The target is a bacterial HDOD domain-containing protein. Its binding site is mostly helical, with a patch of small nonpolar side chains bordered by basic residues in one stretch of the chain and acidic residues in another.

Target sequence: MSQSSFNEHRLAQAKKIVGKITLPAQPGIVVEINKELNQEHPDFQNIAKLVAQDAGMAARVINVINSPFFGLARKVNSIAQALTLMGLENFKKVILTACLQEKFEGSSDTDKVFWSHSVHTAVVAESLAKANRAMLVAEAITPDQAYMAGLFHDISIPILLKKSADYAPFTGVAMSHKRDIIEEEDRLVGSDHCVVGGLLARSWSVPDPVCKAIIHHHASPAQLHEGAPVKLISLVQVADYIAYVYGYSIGKMDRIIEGEWDVDEWAENHDQTLDALHLGAEDLRDFKEEIFEQLHAEP

The starting design is a 79-residue minibinder: MKKFSKEEKEKIARLFLKEVNKELDLGYKDEDYPKFTVEDFSPDSPLFKDIMEFLVEKDGLNAWEFKRLKKFFSIYILN

Structure prediction before any mutation:
Amino acid sequence: MSQSSFNEHRLAQAKKIVGKITLPAQPGIVVEINKELNQEHPDFQNIAKLVAQDAGMAARVINVINSPFFGLARKVNSIAQALTLMGLENFKKVILTACLQEKFEGSSDTDKVFWSHSVHTAVVAESLAKANRAMLVAEAITPDQAYMAGLFHDISIPILLKKSADYAPFTGVAMSHKRDIIEEEDRLVGSDHCVVGGLLARSWSVPDPVCKAIIHHHASPAQLHEGAPVKLISLVQVADYIAYVYGYSIGKMDRIIEGEWDVDEWAENHDQTLDALHLGAEDLRDFKEEIFEQLHAEP
Amino acid sequence: MKKFSKEEKEKIARLFLKEVNKELDLGYKDEDYPKFTVEDFSPDSPLFKDIMEFLVEKDGLNAWEFKRLKKFFSIYILN
Repeated sequence: MSQSSFNEHRLAQAKKIVGKITLPAQPGIVVEINKELNQEHPDFQNIAKLVAQDAGMAARVINVINSPFFGLARKVNSIAQALTLMGLENFKKVILTACLQEKFEGSSDTDKVFWSHSVHTAVVAESLAKANRAMLVAEAITPDQAYMAGLFHDISIPILLKKSADYAPFTGVAMSHKRDIIEEEDRLVGSDHCVVGGLLARSWSVPDPVCKAIIHHHASPAQLHEGAPVKLISLVQVADYIAYVYGYSIGKMDRIIEGEWDVDEWAENHDQTLDALHLGAEDLRDFKEEIFEQLHAEP
Repeated sequence: MKKFSKEEKEKIARLFLKEVNKELDLGYKDEDYPKFTVEDFSPDSPLFKDIMEFLVEKDGLNAWEFKRLKKFFSIYILN
């Protein structure tokens, strides 16, 4: 089967699965924020009121904002203060993070691992995008898109687990950086977490380049179609690697895959991914050390 | 790494400023961007220093991100 035919097959099978599952709805607060962002003069007080009316959401938003991942110089203790410091565009990112936390941060160890991995990948992808911002503007790729791509990249995993007991063996490998998992998933389960995740993200009105990055985050360069957002896909792949290895280092991820744990080995096998980001192996090693320090600072 | 023509360098620098302005509201309008040349993005320039200070203060740019962004302009845009 050609790569183009396999991708068409993936999409068709994913649509059947998505049509059979109850998708999480786009949160009403995200709809309201989007409406406000389209205004000539956005009303920050209106957004602050909407969030503050739900004490649980407000507390979760404050917790997300104050995490070390957002790099604020000082902690905030109110929604209005947060909006003043970061602006409405960045605040939307926080709301999406809080909404996903509410939906998927459960009491099980699997739910906690999924949430942790998703946030770590989002933070790492955003940092890579900020470091490459000048280069990425030509492709209209932003750090916020990188954050969303990282946050959503594995969103289908908890949903697939609920719908099929046959998916449980794939959970650990799917959250890893292993490239060739999607063909095995498709053969054994009938679809894969990447393409299902892309369709789920689309139902939340996630921008198309981000959805494509989710669909392709386990692809090798030879598997990408012409016009694929290679730089955004590459950001997610590097971030996925770093987040997975970090998760192992703190005892939350199992070492399920045998190769590509060492940064030099990973870099050697992912040279085109690194080239897309203008990173060498030494740059990647330095970045991994810096981001590990930042992630360890999380209380 | 890809070499950039003079025209590509100016386009990248102007798009970078436009994206930063959209995000941080530095006050630039569409008619302002063609007035900037690649030299305005020298790491020594007042414009570049102001942009980087805004990114650190408002966007939380960390030391590695700062270093890589500065390196990009020093090596690939100015040379």

Every structure here is predicted, and every binding outcome is inferred from those models rather than measured.

All swaps are in the binder, and residues numbered above 79 belong to the target. At the start, binder helix 4 lies across target Ala131 and Ala134, helix 1 covers Val137, and binder Glu23 and Asp59 pair with the basic edge. Each round is built on, and compared with, the best design so far, called the reference.

Round 1 makes two charge reversals, Glu23Lys and Glu65Arg. Glu23 forms a salt bridge with target Arg133, while Glu65 hydrogen-bonds to Ser127 and rests against Lys130 and Ala131. The pair is predicted to be strongly deleterious. No reliable binding pose emerges, plausibly because both new positive charges face basic target residues.

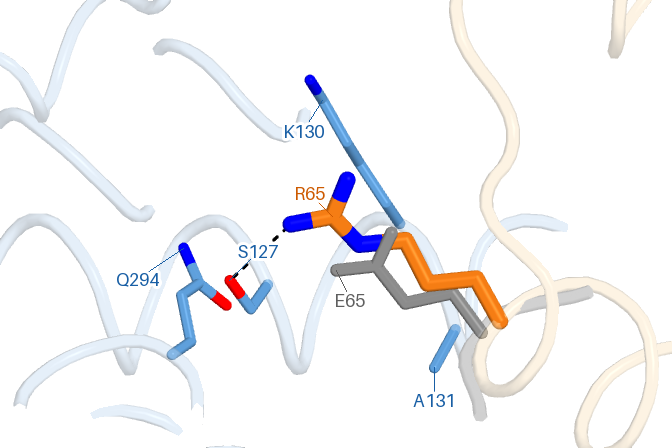
Glu65Arg beside target Ser127, Lys130 and Ala131, with the old side chain gray, the new one orange and target residues blue. Throughout, dashed lines are the polar contacts of just the one model drawn; the text follows the consensus of the predictions, so the two can differ.

Round 2 combines Glu19Gln, Glu65Trp and Arg68Tyr. Glu19 touches target Val137 and Glu65 bonds to Ser127. Arg68 contacts Ala131 and Leu279, pairs with Asp283 and hydrogen-bonds to the backbone of Leu277 and His278. These swaps are predicted to be highly deleterious. The binder's placement becomes uncertain, and two bulky rings may fit poorly where flexible polar chains sat.

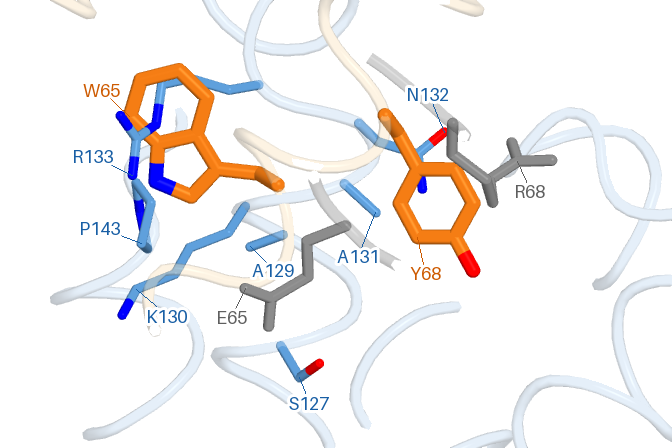
Arg68Tyr and Glu65Trp, laid onto the reference pose near target Ser127, Lys130 and Ala131.

In round 3, Glu19Asn shortens the side chain on target Val137, and Leu69His replaces a leucine that grazes Ala131 and Ala134. The predicted effect is severely deleterious. With no dependable complex to inspect, one guess is that polar histidine suits the alanine patch badly.

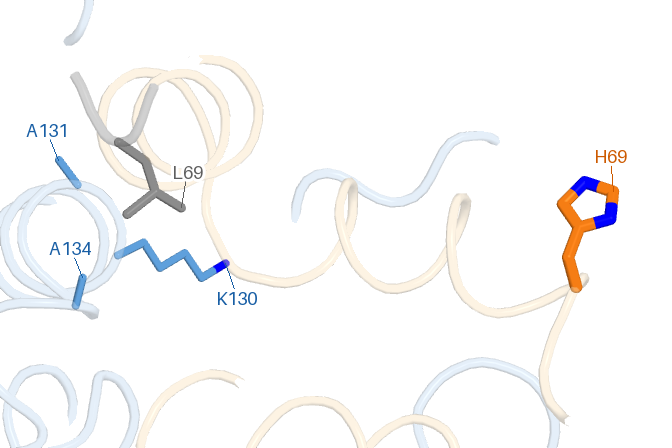
Leu69His, overlaid on the reference pose beside target Lys130, Ala131 and Ala134.

Round 4 tries Leu69Met at the same lightly touching position, with Phe73Tyr at a ring resting on target Ala134. This is predicted to be deleterious, though less so than the earlier rounds. The pose is again unresolved; burying a tyrosine hydroxyl against alanine could be costly.

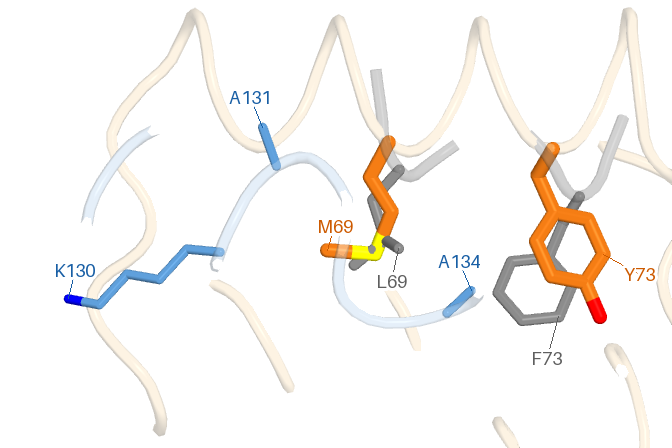
Leu69Met and Phe73Tyr near target Lys130, Ala131 and Ala134.

Round 5 brings Leu15Ile, Leu61Phe and Phe72Trp. Leu15 lies on target Val137, Leu61 brushes Lys130, and Phe72 covers Ala134 and Met135. Together they are predicted to be strongly deleterious, and no convincing pose remains. All three stay hydrophobic, so size or shape is the likelier problem.

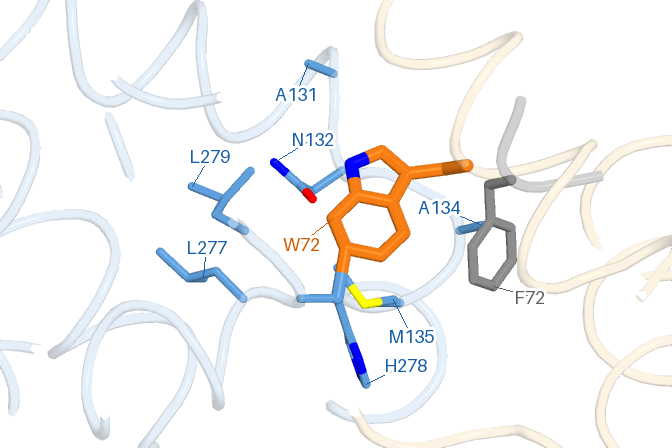
Phe72Trp among target Ala134, Met135, Leu277 and His278.

Round 6 pairs Arg68Lys with Leu69Ile. The arginine reaches target Asp283 and the loop around His278, whereas the leucine only skims the alanines. The combination is predicted to be beneficial and becomes the reference. Lys68 keeps Ala131 and the bond to the His278 backbone but gives up the salt bridge, Leu277 and Leu279. Ile69 settles against Ala131, and binder Trp64 loses Leu128. With so many contacts lost, the gain has no clear structural explanation.

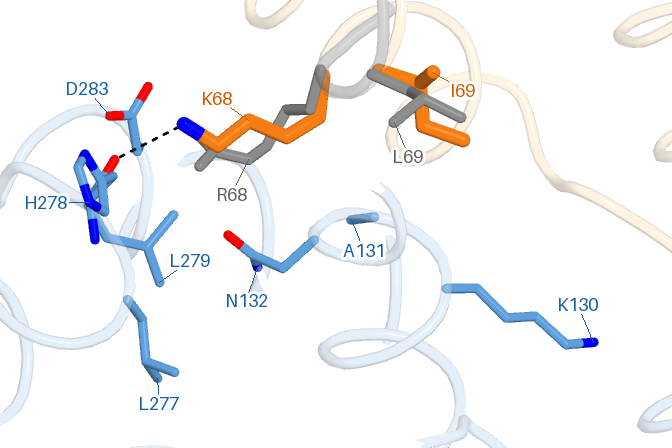
Arg68Lys and Leu69Ile with target Ala131, His278 and Asp283.

Round 7 introduces Trp64Phe and Tyr76Lys. Trp64 spans target Ala131, Leu279, Asp286, Phe287 and Glu290, while Tyr76 has no lasting target contact. The result is predicted to be highly deleterious, with no trustworthy pose. The smaller ring may lose packing, or Tyr76 may support the binder's own fold; this round cannot separate the two.

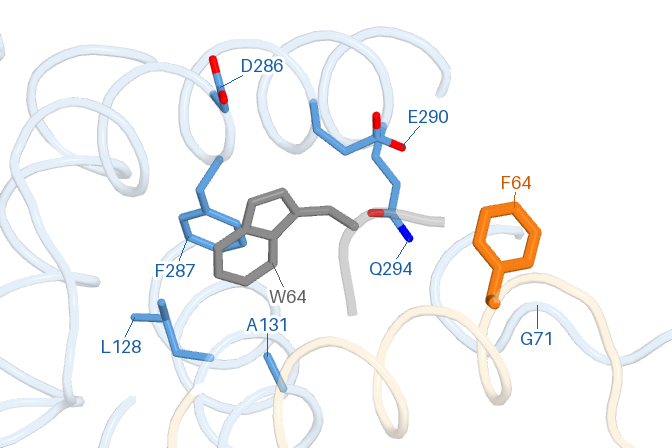
Trp64Phe, placed on the reference pose near target Ala131, Asp286, Phe287 and Glu290.

Round 8 makes Lys3Asn and Phe54Ile, at positions with no steady target partner, and Ile69Leu, which replaces the isoleucine on Ala131. The set is predicted to be neutral, so the reference keeps Ile69. Asn3 and Ile54 stay out of the interface, and Leu69 only brushes Lys130, Ala131, Arg133 and Ala134. This hints that Arg68Lys mattered more in round 6, although the accompanying swaps blur the comparison.

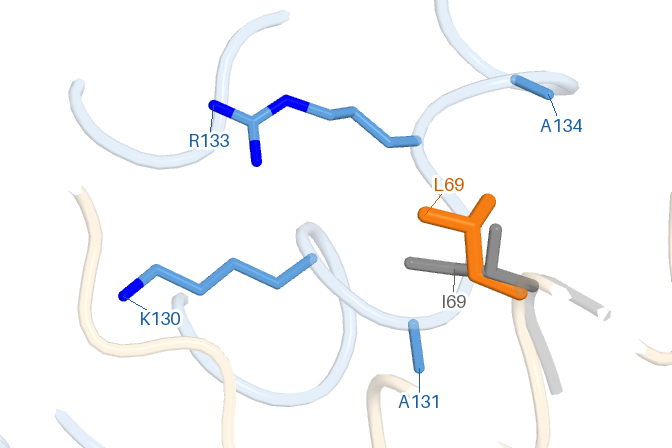
Ile69Leu facing target Lys130, Ala131, Arg133 and Ala134.

In round 9, Trp64Gly and Phe72Leu replace the rings lying against target Phe287 and Met135, respectively. The prediction is strongly deleterious, and the binder has no well-defined placement. Glycine offers no side chain and tends to destabilize helices, so both packing and fold may suffer.

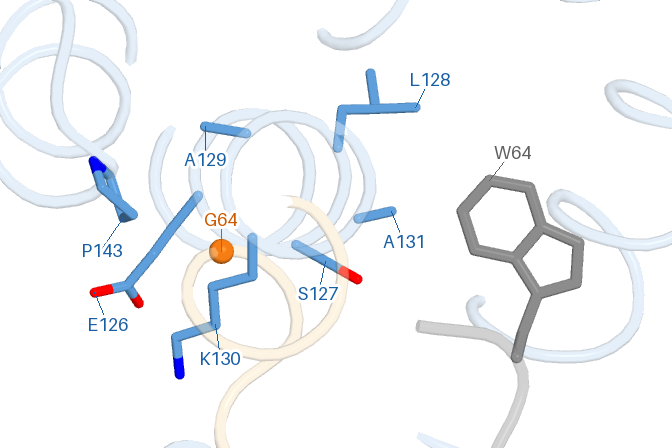
Trp64Gly, laid onto the reference pose near target Ser127, Leu128 and Ala131.

Round 10 couples Lys70Leu, at a position without a stable target contact, with Phe72Ile over Ala134 and Met135. It is predicted to be severely deleterious. No pose can be trusted, but Trp, Leu and Ile at position 72 have now all appeared in poorer designs. Phenylalanine may fit especially well here, though it is never swapped alone.

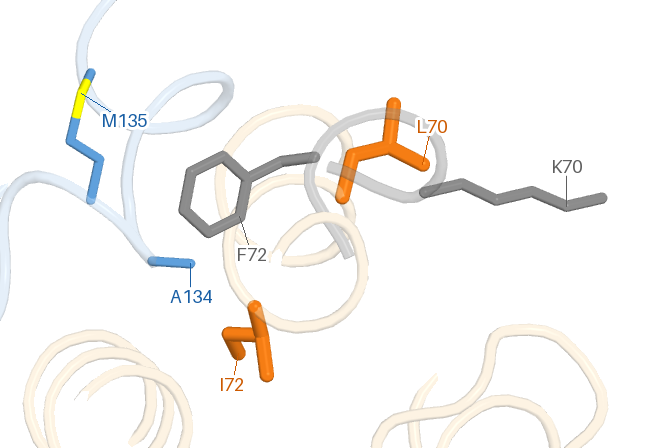
Phe72Ile and Lys70Leu, overlaid on the reference pose with target Ala134 and Met135.

Round 11 changes helix 1 through Ile12Tyr and Glu23Ile. Ile12 just reaches target Ala134 and Val137, and Glu23 pairs with Arg133. These swaps are predicted to be strongly deleterious. The complex is left uncertain; loss of the salt bridge and crowding by tyrosine are both plausible causes.

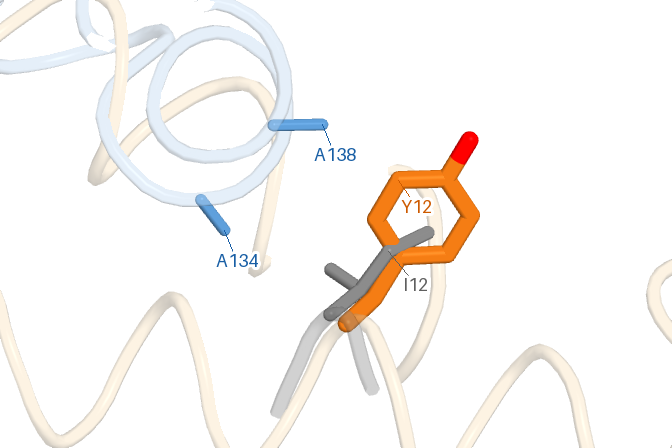
Ile12Tyr, placed on the reference pose beside target Ala134 and Ala138.

Round 12 turns two acids into amides, Glu19Gln and Glu65Gln. In the reference, Glu19 touches target Val137 and forms a salt bridge with Arg133, while Glu65 bonds to Ser127. The pair is predicted to be beneficial and is carried forward. Gln19 keeps Val137 and trades Arg133 for contact with Thr142 and a hydrogen bond to the Ile141 backbone. Gln65 stays against Lys130 and Ala131 and bonds to both the side chain and backbone of Ser127. Elsewhere, binder Trp64 loses Asp286. An amide can donate hydrogen bonds, which a carboxylate cannot, and this probably helps beside exposed backbone carbonyls.

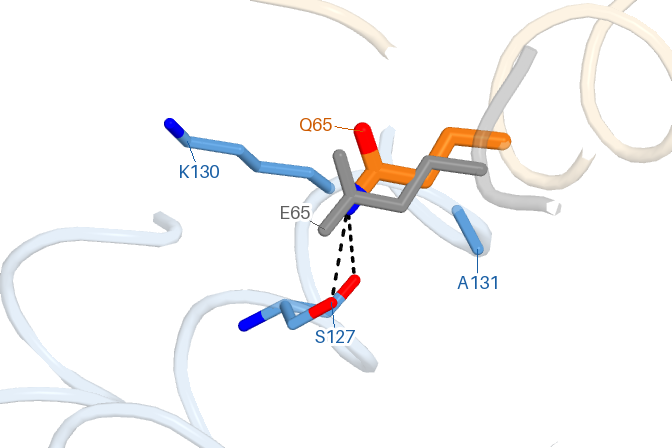
Glu65Gln with target Ser127, Lys130 and Ala131.

Round 13 applies Leu15Glu and Leu55Arg to leucines that rest on target Val137 and Arg133, respectively. The outcome is predicted to be highly deleterious, without a credible pose. An acid against valine and an arginine beside another arginine are both likely mismatches.

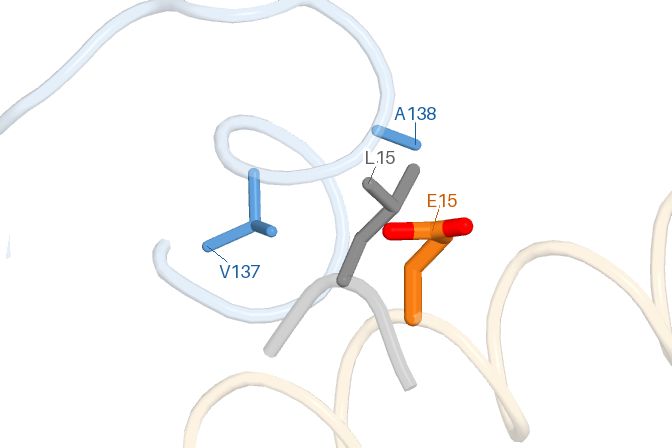
Leu15Glu next to target Val137 and Ala138.

Round 14 combines Lys11Arg, Glu23Leu and Trp64Phe. Lys11 has no steady target partner, Glu23 pairs with Arg133, and Trp64 now contacts Leu128, Ala131 and Phe287. The trio is predicted to be strongly deleterious. Its pose is unresolved, but every variant lacking Glu23 has fared badly, which casts suspicion on the lost salt bridge.

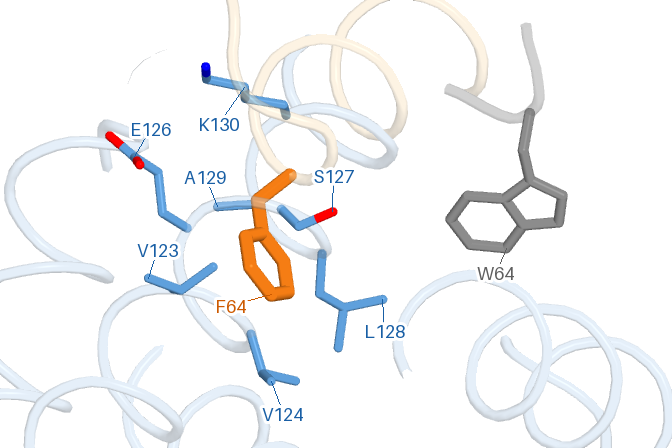
Trp64Phe, laid onto the reference pose near target Ser127, Leu128 and Lys130.

Round 15 takes Lys11Arg and Trp64Phe with Lys68Met, replacing a lysine that now lies only against target Ala131. This set is predicted to be beneficial and becomes the reference. Arg11 grazes Ala138, Phe64 contacts Ala131, Asp283, Asp286, Phe287 and Glu290, and Met68 meets Ala131 and Asp283. Binder Lys67 and Lys71 gain salt bridges to Asp286 and Asp283, respectively, and binder Asn62 reaches Glu290, while Gln19 loses Thr142. Phe64 and Met68 may together seat helix 4 closer to the acidic edge. Phe64 could therefore depend on Met68, or its companions in rounds 7 and 14 could have caused those losses.

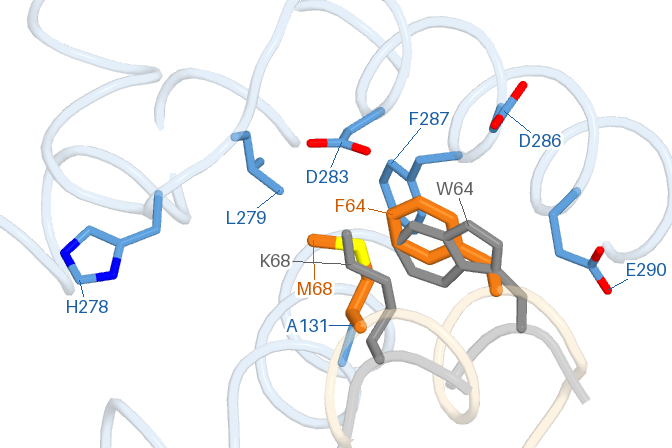
Trp64Phe and Lys68Met against target Ala131, Asp283, Asp286, Phe287 and Glu290.

The round 15 design is the best overall and is predicted to be far better than the start. It carries Lys11Arg, Glu19Gln, Trp64Phe, Glu65Gln, Arg68Met and Leu69Ile, and its interface is modelled with confidence.

Final sequence: MKKFSKEEKERIARLFLKQVNKELDLGYKDEDYPKFTVEDFSPDSPLFKDIMEFLVEKDGLNAFQFKMIKKFFSIYILN

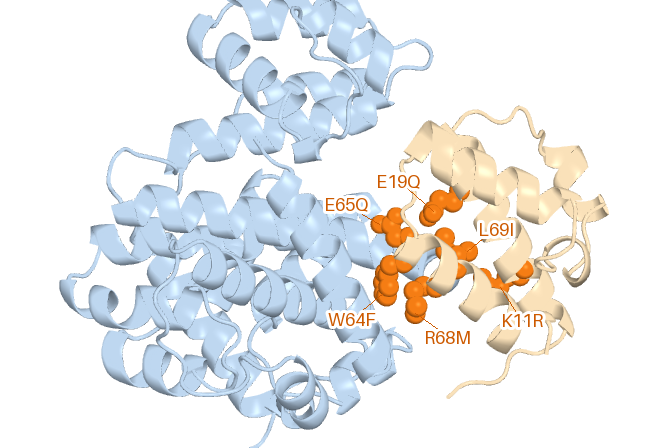
The final complex, with the target pale blue, the binder pale orange and side chains that differ from the start as orange spheres.

The predictions favor a binder that covers the target's alanine patch with closely fitted nonpolar side chains: an aromatic ring at 64 paired with Met68, Ile or Leu at 69, and phenylalanines at 16, 72 and 73, with Leu15 on nearby Val137. Around this core, they favor glutamines at 19 and 65, which in the final model hydrogen-bond to target Arg133 and Ser127. Charges match at both edges, with binder Glu23 and Asp59 facing the target's Lys130 and Arg133 region, and binder Lys67 and Lys71 facing Asp286 and Asp283. Because the swaps come in groups, each preference is an inference. On that basis, the predictions favor avoiding loss of the acid at 23, new positive charge near the basic edge, polar groups on the nonpolar patch, glycine at 64 and any reshaping of Phe72.